The binder covered an exposed strand edge of LptC, the periplasmic protein of the LPS export ABC transporter from Candidatus Cloacimonadota. This surface offered backbone groups for strand pairing, flanked by hydrophobic, aromatic and acidic side chains. All structures here were modeled, so every effect on binding is a prediction, not a measurement.

Target sequence: MLSSCSADSLNQDTPVLEQGVADEHSEGVRMVEYRDERLDYIIEAKSMERFTDRRMMYGYQVTLTSYDKEGQVSSVIMADTTIVDDARNVVFANGNVSFKTKDGDIKTQKMFWDRNVDEIMVPTRLTLTRMGDVLRGENLRTNTKLSFAEMNTVTAEGYFDEEDFMDW

Starting binder sequence: FPLMDALPAYPDGIQFKDSDEVDENGRRLRSFDALSLVIRDNGDVVRVELVVTAPDGDILRTTFIKTGDSVKITTTVLERN

Co-folded model of the target and the binder:
């Protein structure tokens, strides 16, 4: 009786614990993250559910815009749903996934992004477009710069010069 | 990378499919199938794995590995027929 009631009553006027509890459901969300005083990314979602105890955010109809050191857009991820796992620094994207950069794009249904090492994994079928080439396959491993690509069951398309069409 | 230009003329093993589609510069569209592909941002193809049916009916795996100006070709038997 004495100890628990008195302590809890005094802490009710200081809502620090309530300020530490994030909303579990929000609509029309725009979240901005800074790192080292620089814009890192912006998440925009139709709705978002936050689970602070698990350090997880579930977003619906999501656009994630990432920025480089110069403050320019480096990539844009769009998906029907995303899961941001803050504890592991991983982003999961599901449903009509689009990843776009200045160097190309990836379209698929499921994408994993490990932000610690900048590794992108696509465990399903995908289309990778880069510099006029189109690669269709599965089990992609790459990064946000598209500086390499590894995939299986590939159909690759590209353009080539034919001798009959060249003036020489 | 112009992927098709980064694949030098290899011996038999890559079966290209050419189409009637041409781009704005008159370049023709070409495609190929592979079991796996590893490629770098400079357009170099690092590794391509193909399945080839030999004339005697054996099923072969042919691996092309490009390192700079060198190409290594390795063939193993997947299924004897």
């Amino acid at each position: 009786m004495l100890s628990s009631c008195s302590a809890d009553s005094l802490n009710q006027d200081t809502p620090v614990l309530e300020q530490g509890v994030a909303d579990e459901h929000s609509e029309g969300v725009r979240m901005v993250e800074y790192r080292d005083e620089r814009l890192d990314y912006i998440i925009e979602a139709k709705s978002m559910e936050r689970f602070t105890d698990r350090r997880m955010m579930y977003g619906y109809q999501v656009t994630l815009t990432s920025y480089d050191k110069e403050g320019q857009v480096s990539s844009v991820i769009m998906a029907d749903t995303t899961i941001v796992d803050d504890a592991r620094n991983v982003v999961f994207a599901n449903g009509n996934v689009s990843f776009k950069t200045k160097d190309g794009d990836i379209k698929t249904q499921k994408m994993f992004w490990d932000r610690n090492v900048d590794e992108i994994m696509v465990p399903t079928r995908l289309t990778l477009t880069r510099m006029g080439d189109v690669l269709r396959g599965e089990n992609l491993r790459t990064n946000t710069k598209l500086s390499f690509a590894e995939m299986n069951t590939v159909t690759a398309e590209g353009y080539f010069d034919e001798e009959d069409f060249m003036d020489w | 990378f112009p992927l098709m230009d980064a694949l030098p003329a290899y011996p038999d093993g890559i079966q290209f499919k050419d189409s009637d589609e041409v781009d704005e510069n008159g370049r023709r569209l070409r495609s190929f199938d592979a079991l796996s592909l590893v490629i770098r941002d400079n357009g170099d193809v690092v590794r391509v794995e193909l399945v080839v049916t030999a004339p005697d009916g054996d099923i072969l795996r042919t691996t092309f590995i490009k390192t700079g100006d060198s190409v290594k070709i390795t063939t193993t038997v997947l299924e004897r027929n």

The minibinder had 81 residues, and every residue numbered above 100 below belongs to the target. Its first strand, from R28 to D41, ran antiparallel to the target segment from F160 to S147, while its loops reached D133 and the region around Y159. This design was the first incumbent, the best so far against which a variant was compared.

The first variant combined R27→E, S31→A, L37→V and D41→A and was predicted to be strongly deleterious. No reliable binding arrangement emerged. R27 had rested against Y159, F160 and D161, and L37 against L135 and V154. An acid near D161 and a shorter hydrophobic side chain were plausible liabilities, but their effects could not be separated from the rest.

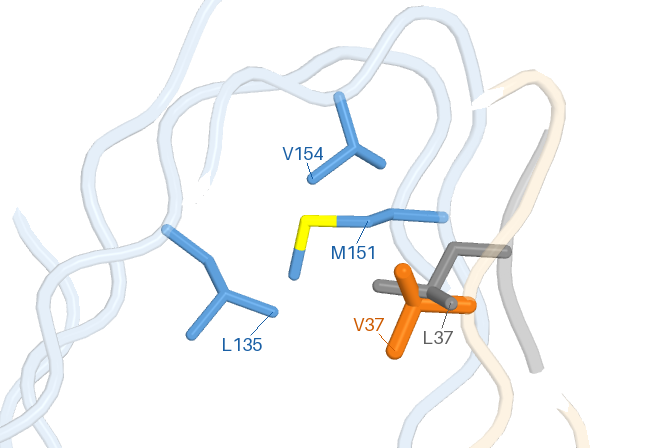
L37→V is shown with target L135, M151 and V154, with the old side chain gray, the new one orange and target residues blue. Only one of the repeated predictions is pictured each time, with dashes for its possible hydrogen bonds; the text counts only contacts that most of the models share.

L37→H alone was expected to hurt greatly. The leucine had joined a hydrophobic patch at L135 and V154 while its backbone paired with M151. With histidine, the binder could not be placed with confidence, suggesting that a polar ring suited the patch poorly.

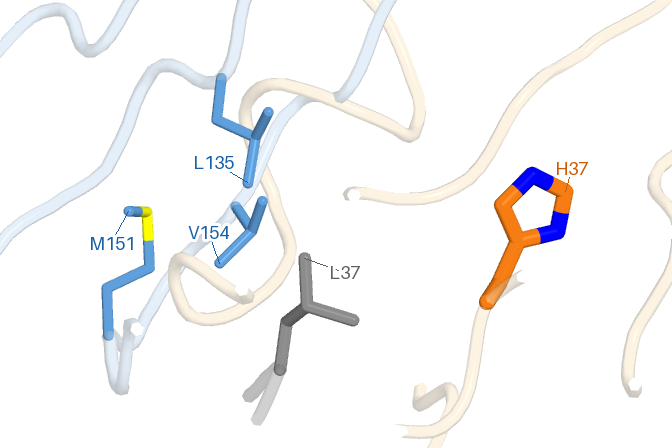
L37→H is overlaid on the earlier pose beside target L135, M151 and V154.

Together, E21→V, V22→L, R27→A and F32→Y were predicted to be highly deleterious. The replacements removed the side chains through which E21 and R27 had hydrogen-bonded to Y159, and added a hydroxyl to the ring lying against A156. The complex became too uncertain to show which change mattered.

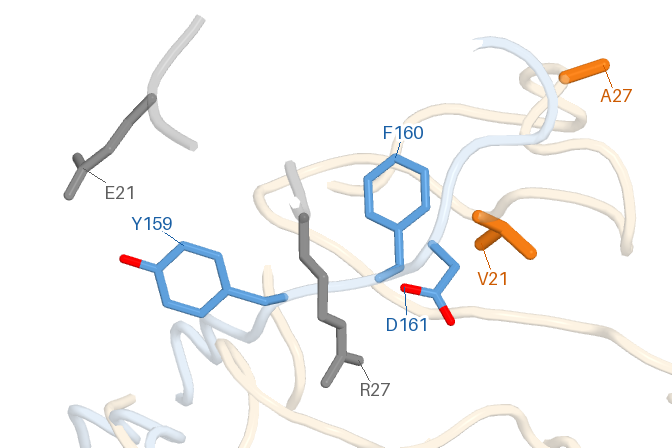
R27→A and E21→V are overlaid on the earlier pose with target Y159, F160 and D161.

R27→I by itself was expected to help greatly, and this variant became the incumbent. Isoleucine stayed against Y159 and D161 but gave up arginine's contact with F160 and its hydrogen bond to the Y159 backbone. Elsewhere, binder P8 met F165, while D18, E21 and R28 lost contacts. A compact nonpolar group may have suited the tyrosine ring, although the contacts did not readily explain so large a gain.

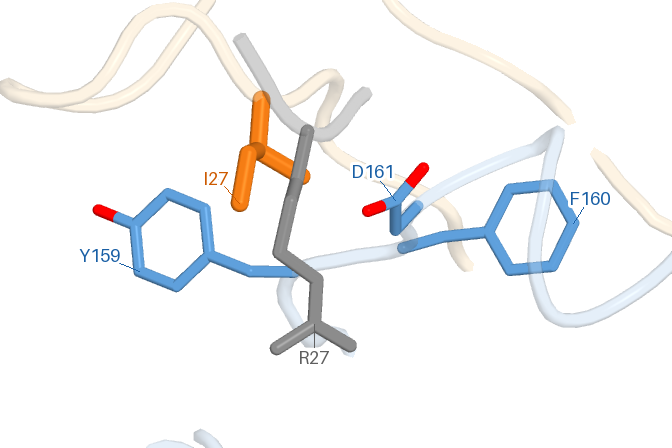
R27→I is shown with target Y159, F160 and D161.

On this background, L37→V was predicted to be deleterious. Valine preserved the backbone bond to M151 and the contact with V154 but no longer reached L135. Some distant contacts also shifted, yet the simplest inference was that spanning the patch took leucine's extra carbon.

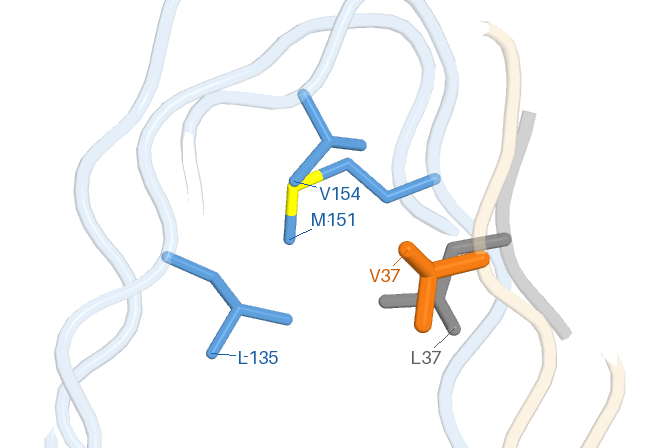
L37→V appears beside target L135, M151 and V154.

A variant carrying P2→V, P8→L, S31→Y and L35→H was expected to hurt substantially. Binder position 2 largely withdrew from M131, and position 8 exchanged F165 for F160. Y31 touched T155 as well as E157, and H35 kept the backbone bond to T153. Removing the prolines may have loosened the N-terminal loop, though no replacement was tested alone.

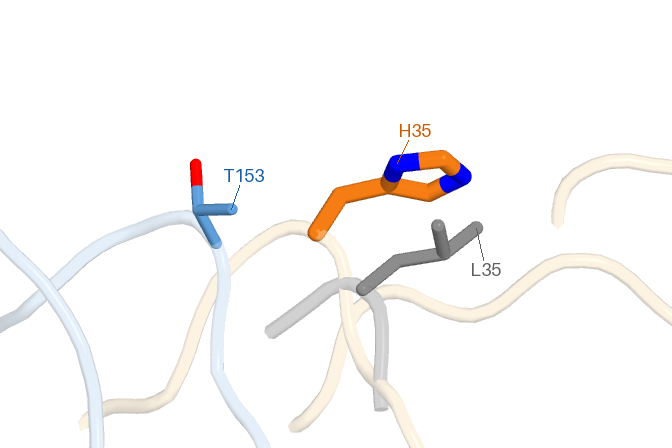
L35→H is shown with target T153.

The combination of D23→P, L29→I, R30→A and I39→L was predicted to be strongly deleterious. L29 had lain against E157 and Y159, R30 had paired with G158 and touched F160, and I39 had paired with A149. Both ends of the binder strand were thus altered at once, and no dependable model remained to locate the cause.

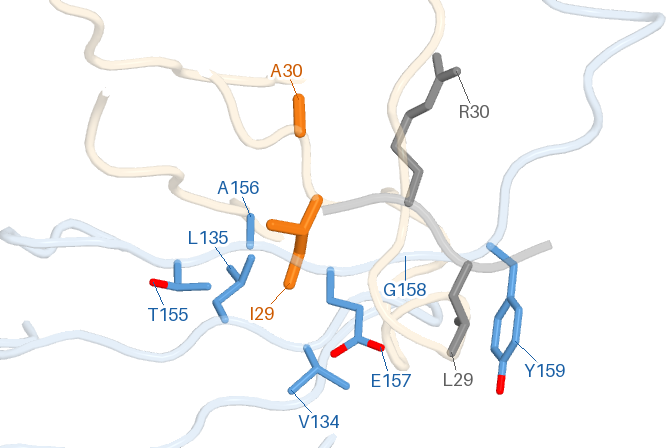
R30→A and L29→I are overlaid on the earlier pose near target V134, L135 and T155 through Y159.

L37→H, now in the incumbent carrying I27, was again expected to hurt greatly. Leucine's contacts with L135 and V154 gave way to an unresolved complex. The same result on two backgrounds strengthened the inference that this site preferred an aliphatic side chain.

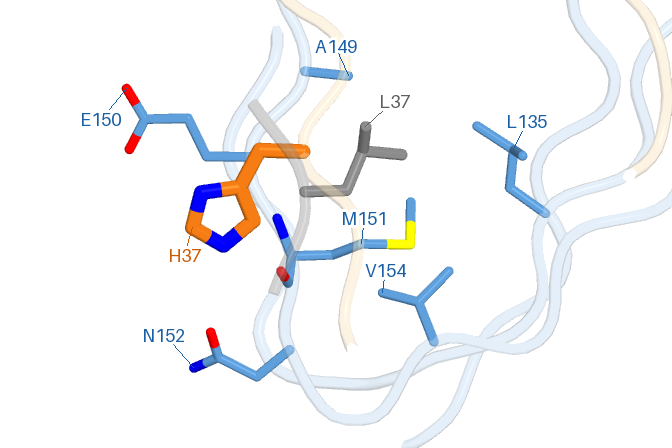
L37→H is overlaid on the earlier pose among target L135, A149 through N152, and V154.

The next variant, with D5→Q, I27→R, D33→E and R40→E, was predicted to be beneficial and became the incumbent. Whereas D5 had made no lasting contact, Q5 lay against F160 and D161 and hydrogen-bonded to the backbones of D161 and D164. Restored R27 regained F160, and E33 touched T155 without the earlier hydrogen bond. E40 stayed on F148, losing a salt bridge to E150 but also a like-charge approach to R141. Removing an acid and adding a base near the target's acidic loop may have helped, but the gain belonged to the whole set and did not establish that arginine surpassed isoleucine.

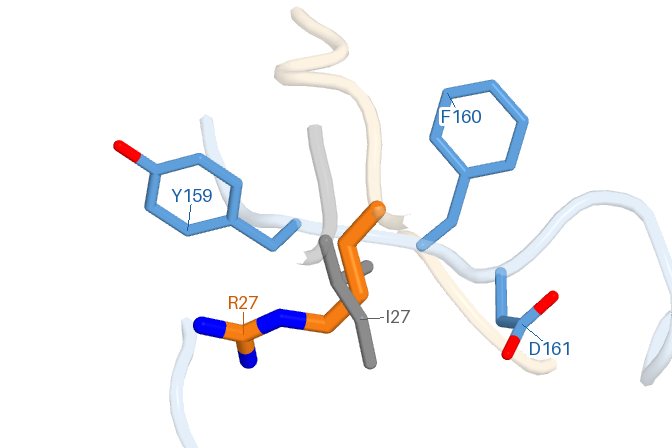
I27→R is shown with target Y159, F160 and D161.

A6→I, P11→V, V38→T and E40→R were together expected to help, and all were carried forward. I6 only grazed F165, and V11, like the proline before it, had no persistent partner. T38 sat more loosely against F148 and E150 than valine had, R40 kept the F148 contact, and Q5 lost its hold on F160 and the D161 backbone. These contacts did not explain the improvement.

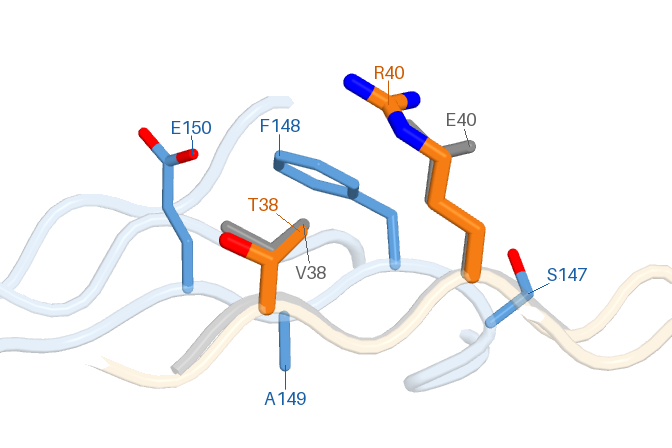
V38→T and E40→R appear with target S147, F148, A149 and E150.

Introducing M4→L, Q5→R, L35→P and T38→V was predicted to be highly deleterious. L4 lacked methionine's contact with A156, and R40 left F148, although V38 settled against E150 and salt bridges formed from R5 to D164 and from R40 to E150. P35 retained a backbone bond to T153, but proline has no amide hydrogen and may have strained the strand. The new charge pairs apparently could not offset the costs.

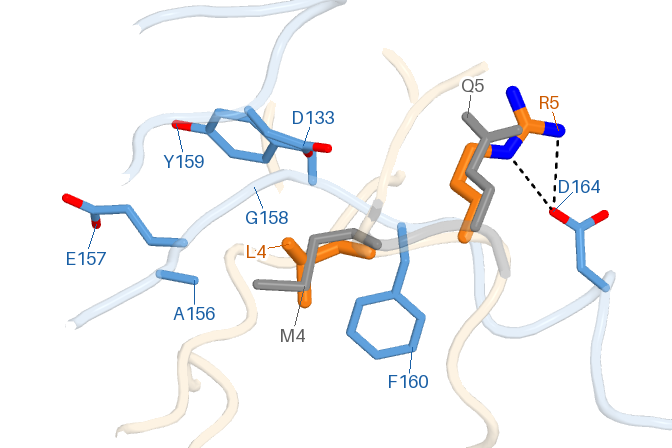
M4→L and Q5→R are shown with target D133, A156 through F160, and D164.

The set G26→A, R27→Y, L37→E and R40→L was expected to hurt severely. The binder adopted a different pose in which none of these positions steadily touched the target, ending the contacts of position 27 around Y159 and of position 40 with F148. The cost of burying a charge against L135 and V154 was a plausible cause, consistent with the histidine variants but not isolated here.

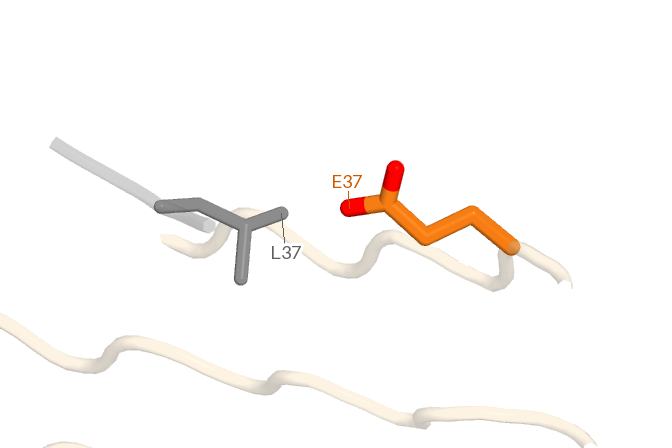
L37→E is shown with the old binder overlaid on the new pose and no target residue near enough to draw.

N25→F, R28→L, L29→M and R40→F were jointly predicted to be deleterious. L28 added contacts with F160 and E162, M29 shifted from G158 to E157 while keeping Y159, and F25 found no stable partner. F40 merely brushed S147 where arginine had lain on F148. That loss, or the unused hydrophobic surface, may have outweighed the additions.

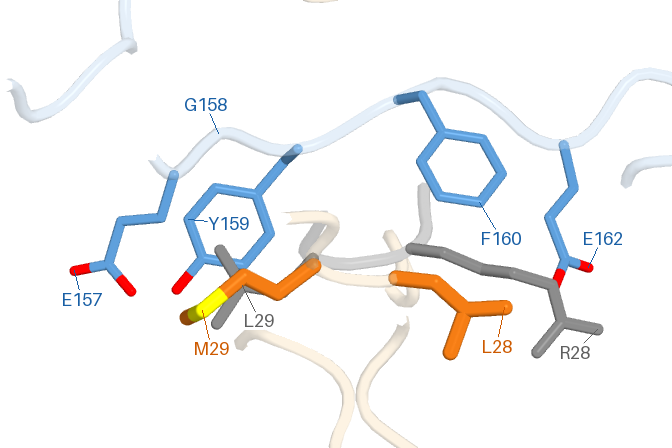
R28→L and L29→M appear with target E157 through F160 and E162.

A variant with L7→H, R28→K, L29→I and R30→A was expected to hurt greatly. Backbone pairing at positions 28 and 30 survived, and H7, K28 and A30 all touched F160, while R27 lost it. I29 traded G158 for E157. The contacts offered little explanation, although L29→I and R30→A had also occurred together in an earlier, strongly disfavored variant.

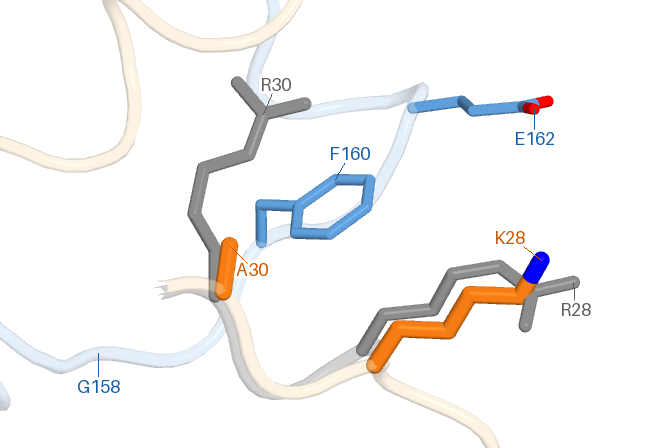
R28→K and R30→A are shown with target G158, F160 and E162.

Combining L3→F, P8→A, R27→E and D69→G was predicted to be strongly deleterious. F3 gained contacts with D133 and L135, A8 reached F160, and position 69 remained unengaged. E27, however, lost F160 and brought a negative charge close to D161 and D164. Repulsion there probably contributed, as may a renewed approach of binder R40 to target R141.

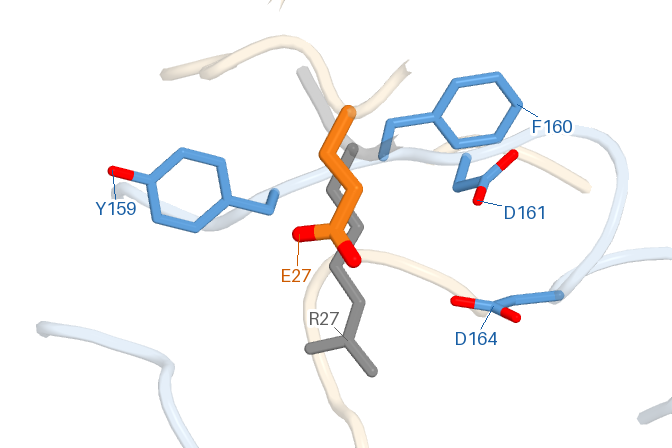
R27→E is shown with target Y159, F160, D161 and D164.

L29→R alone was predicted to be neutral, and the incumbent stayed. Arginine kept the Y159 contact, gave up G158 and formed a salt bridge with E157. The new charge pair may have done no more than repay the cost of removing water from its partners.

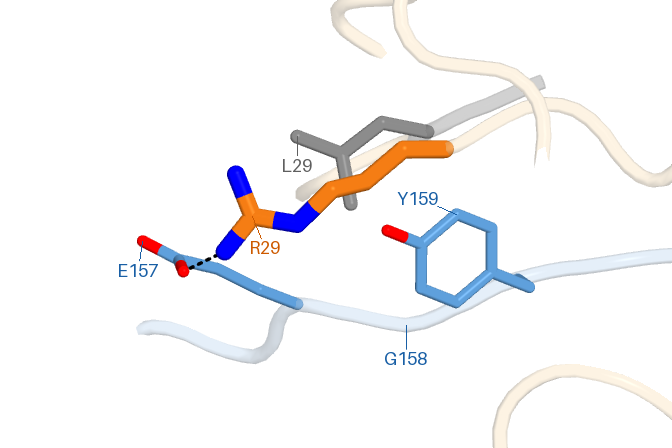
L29→R appears beside target E157, G158 and Y159.

The best design was therefore the tenth variant, which was predicted to bind far better than the start. It carried D5→Q, A6→I, P11→V, D33→E and V38→T, with positions 27 and 40 both returned to arginine.

Final binder sequence: FPLMQILPAYVDGIQFKDSDEVDENGRRLRSFEALSLTIRDNGDVVRVELVVTAPDGDILRTTFIKTGDSVKITTTVLERN

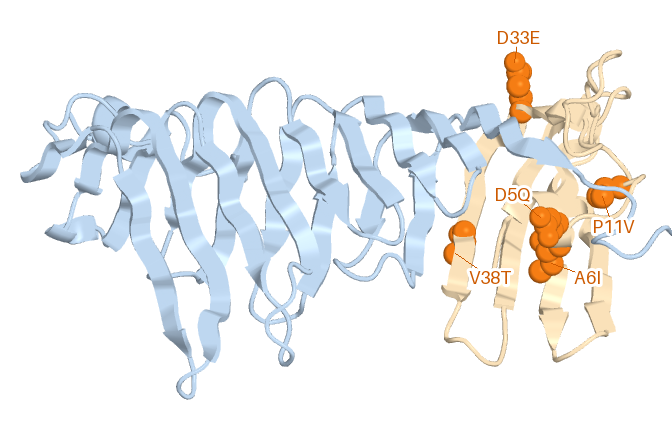
The final complex is shown with the target pale blue, the binder pale orange and side chains that differ from the start as orange spheres.

For this target, the predictions favored a long binder strand, spanning positions 28 to 41, paired backbone to backbone with the exposed edge. Their clearest side-chain preference was leucine at 37, bridging L135 and V154, where valine was worse and histidine far worse. Position 27 called for a side chain that could lie against Y159 without repelling D161: isoleucine won the direct comparison, while arginine served in the best combination. Position 29 accepted leucine or arginine. Binder P2, M4, F32 and R40 supplied further contacts in the final model, though their separate contributions were untested.

The predictions argued against shortening the side chain at 37 or making it polar. Less certainly, because the evidence came from combined replacements, they disfavored an acid at 27, proline within the strand, and isoleucine at 29 together with alanine at 30. An added salt bridge was not in itself enough to improve predicted binding.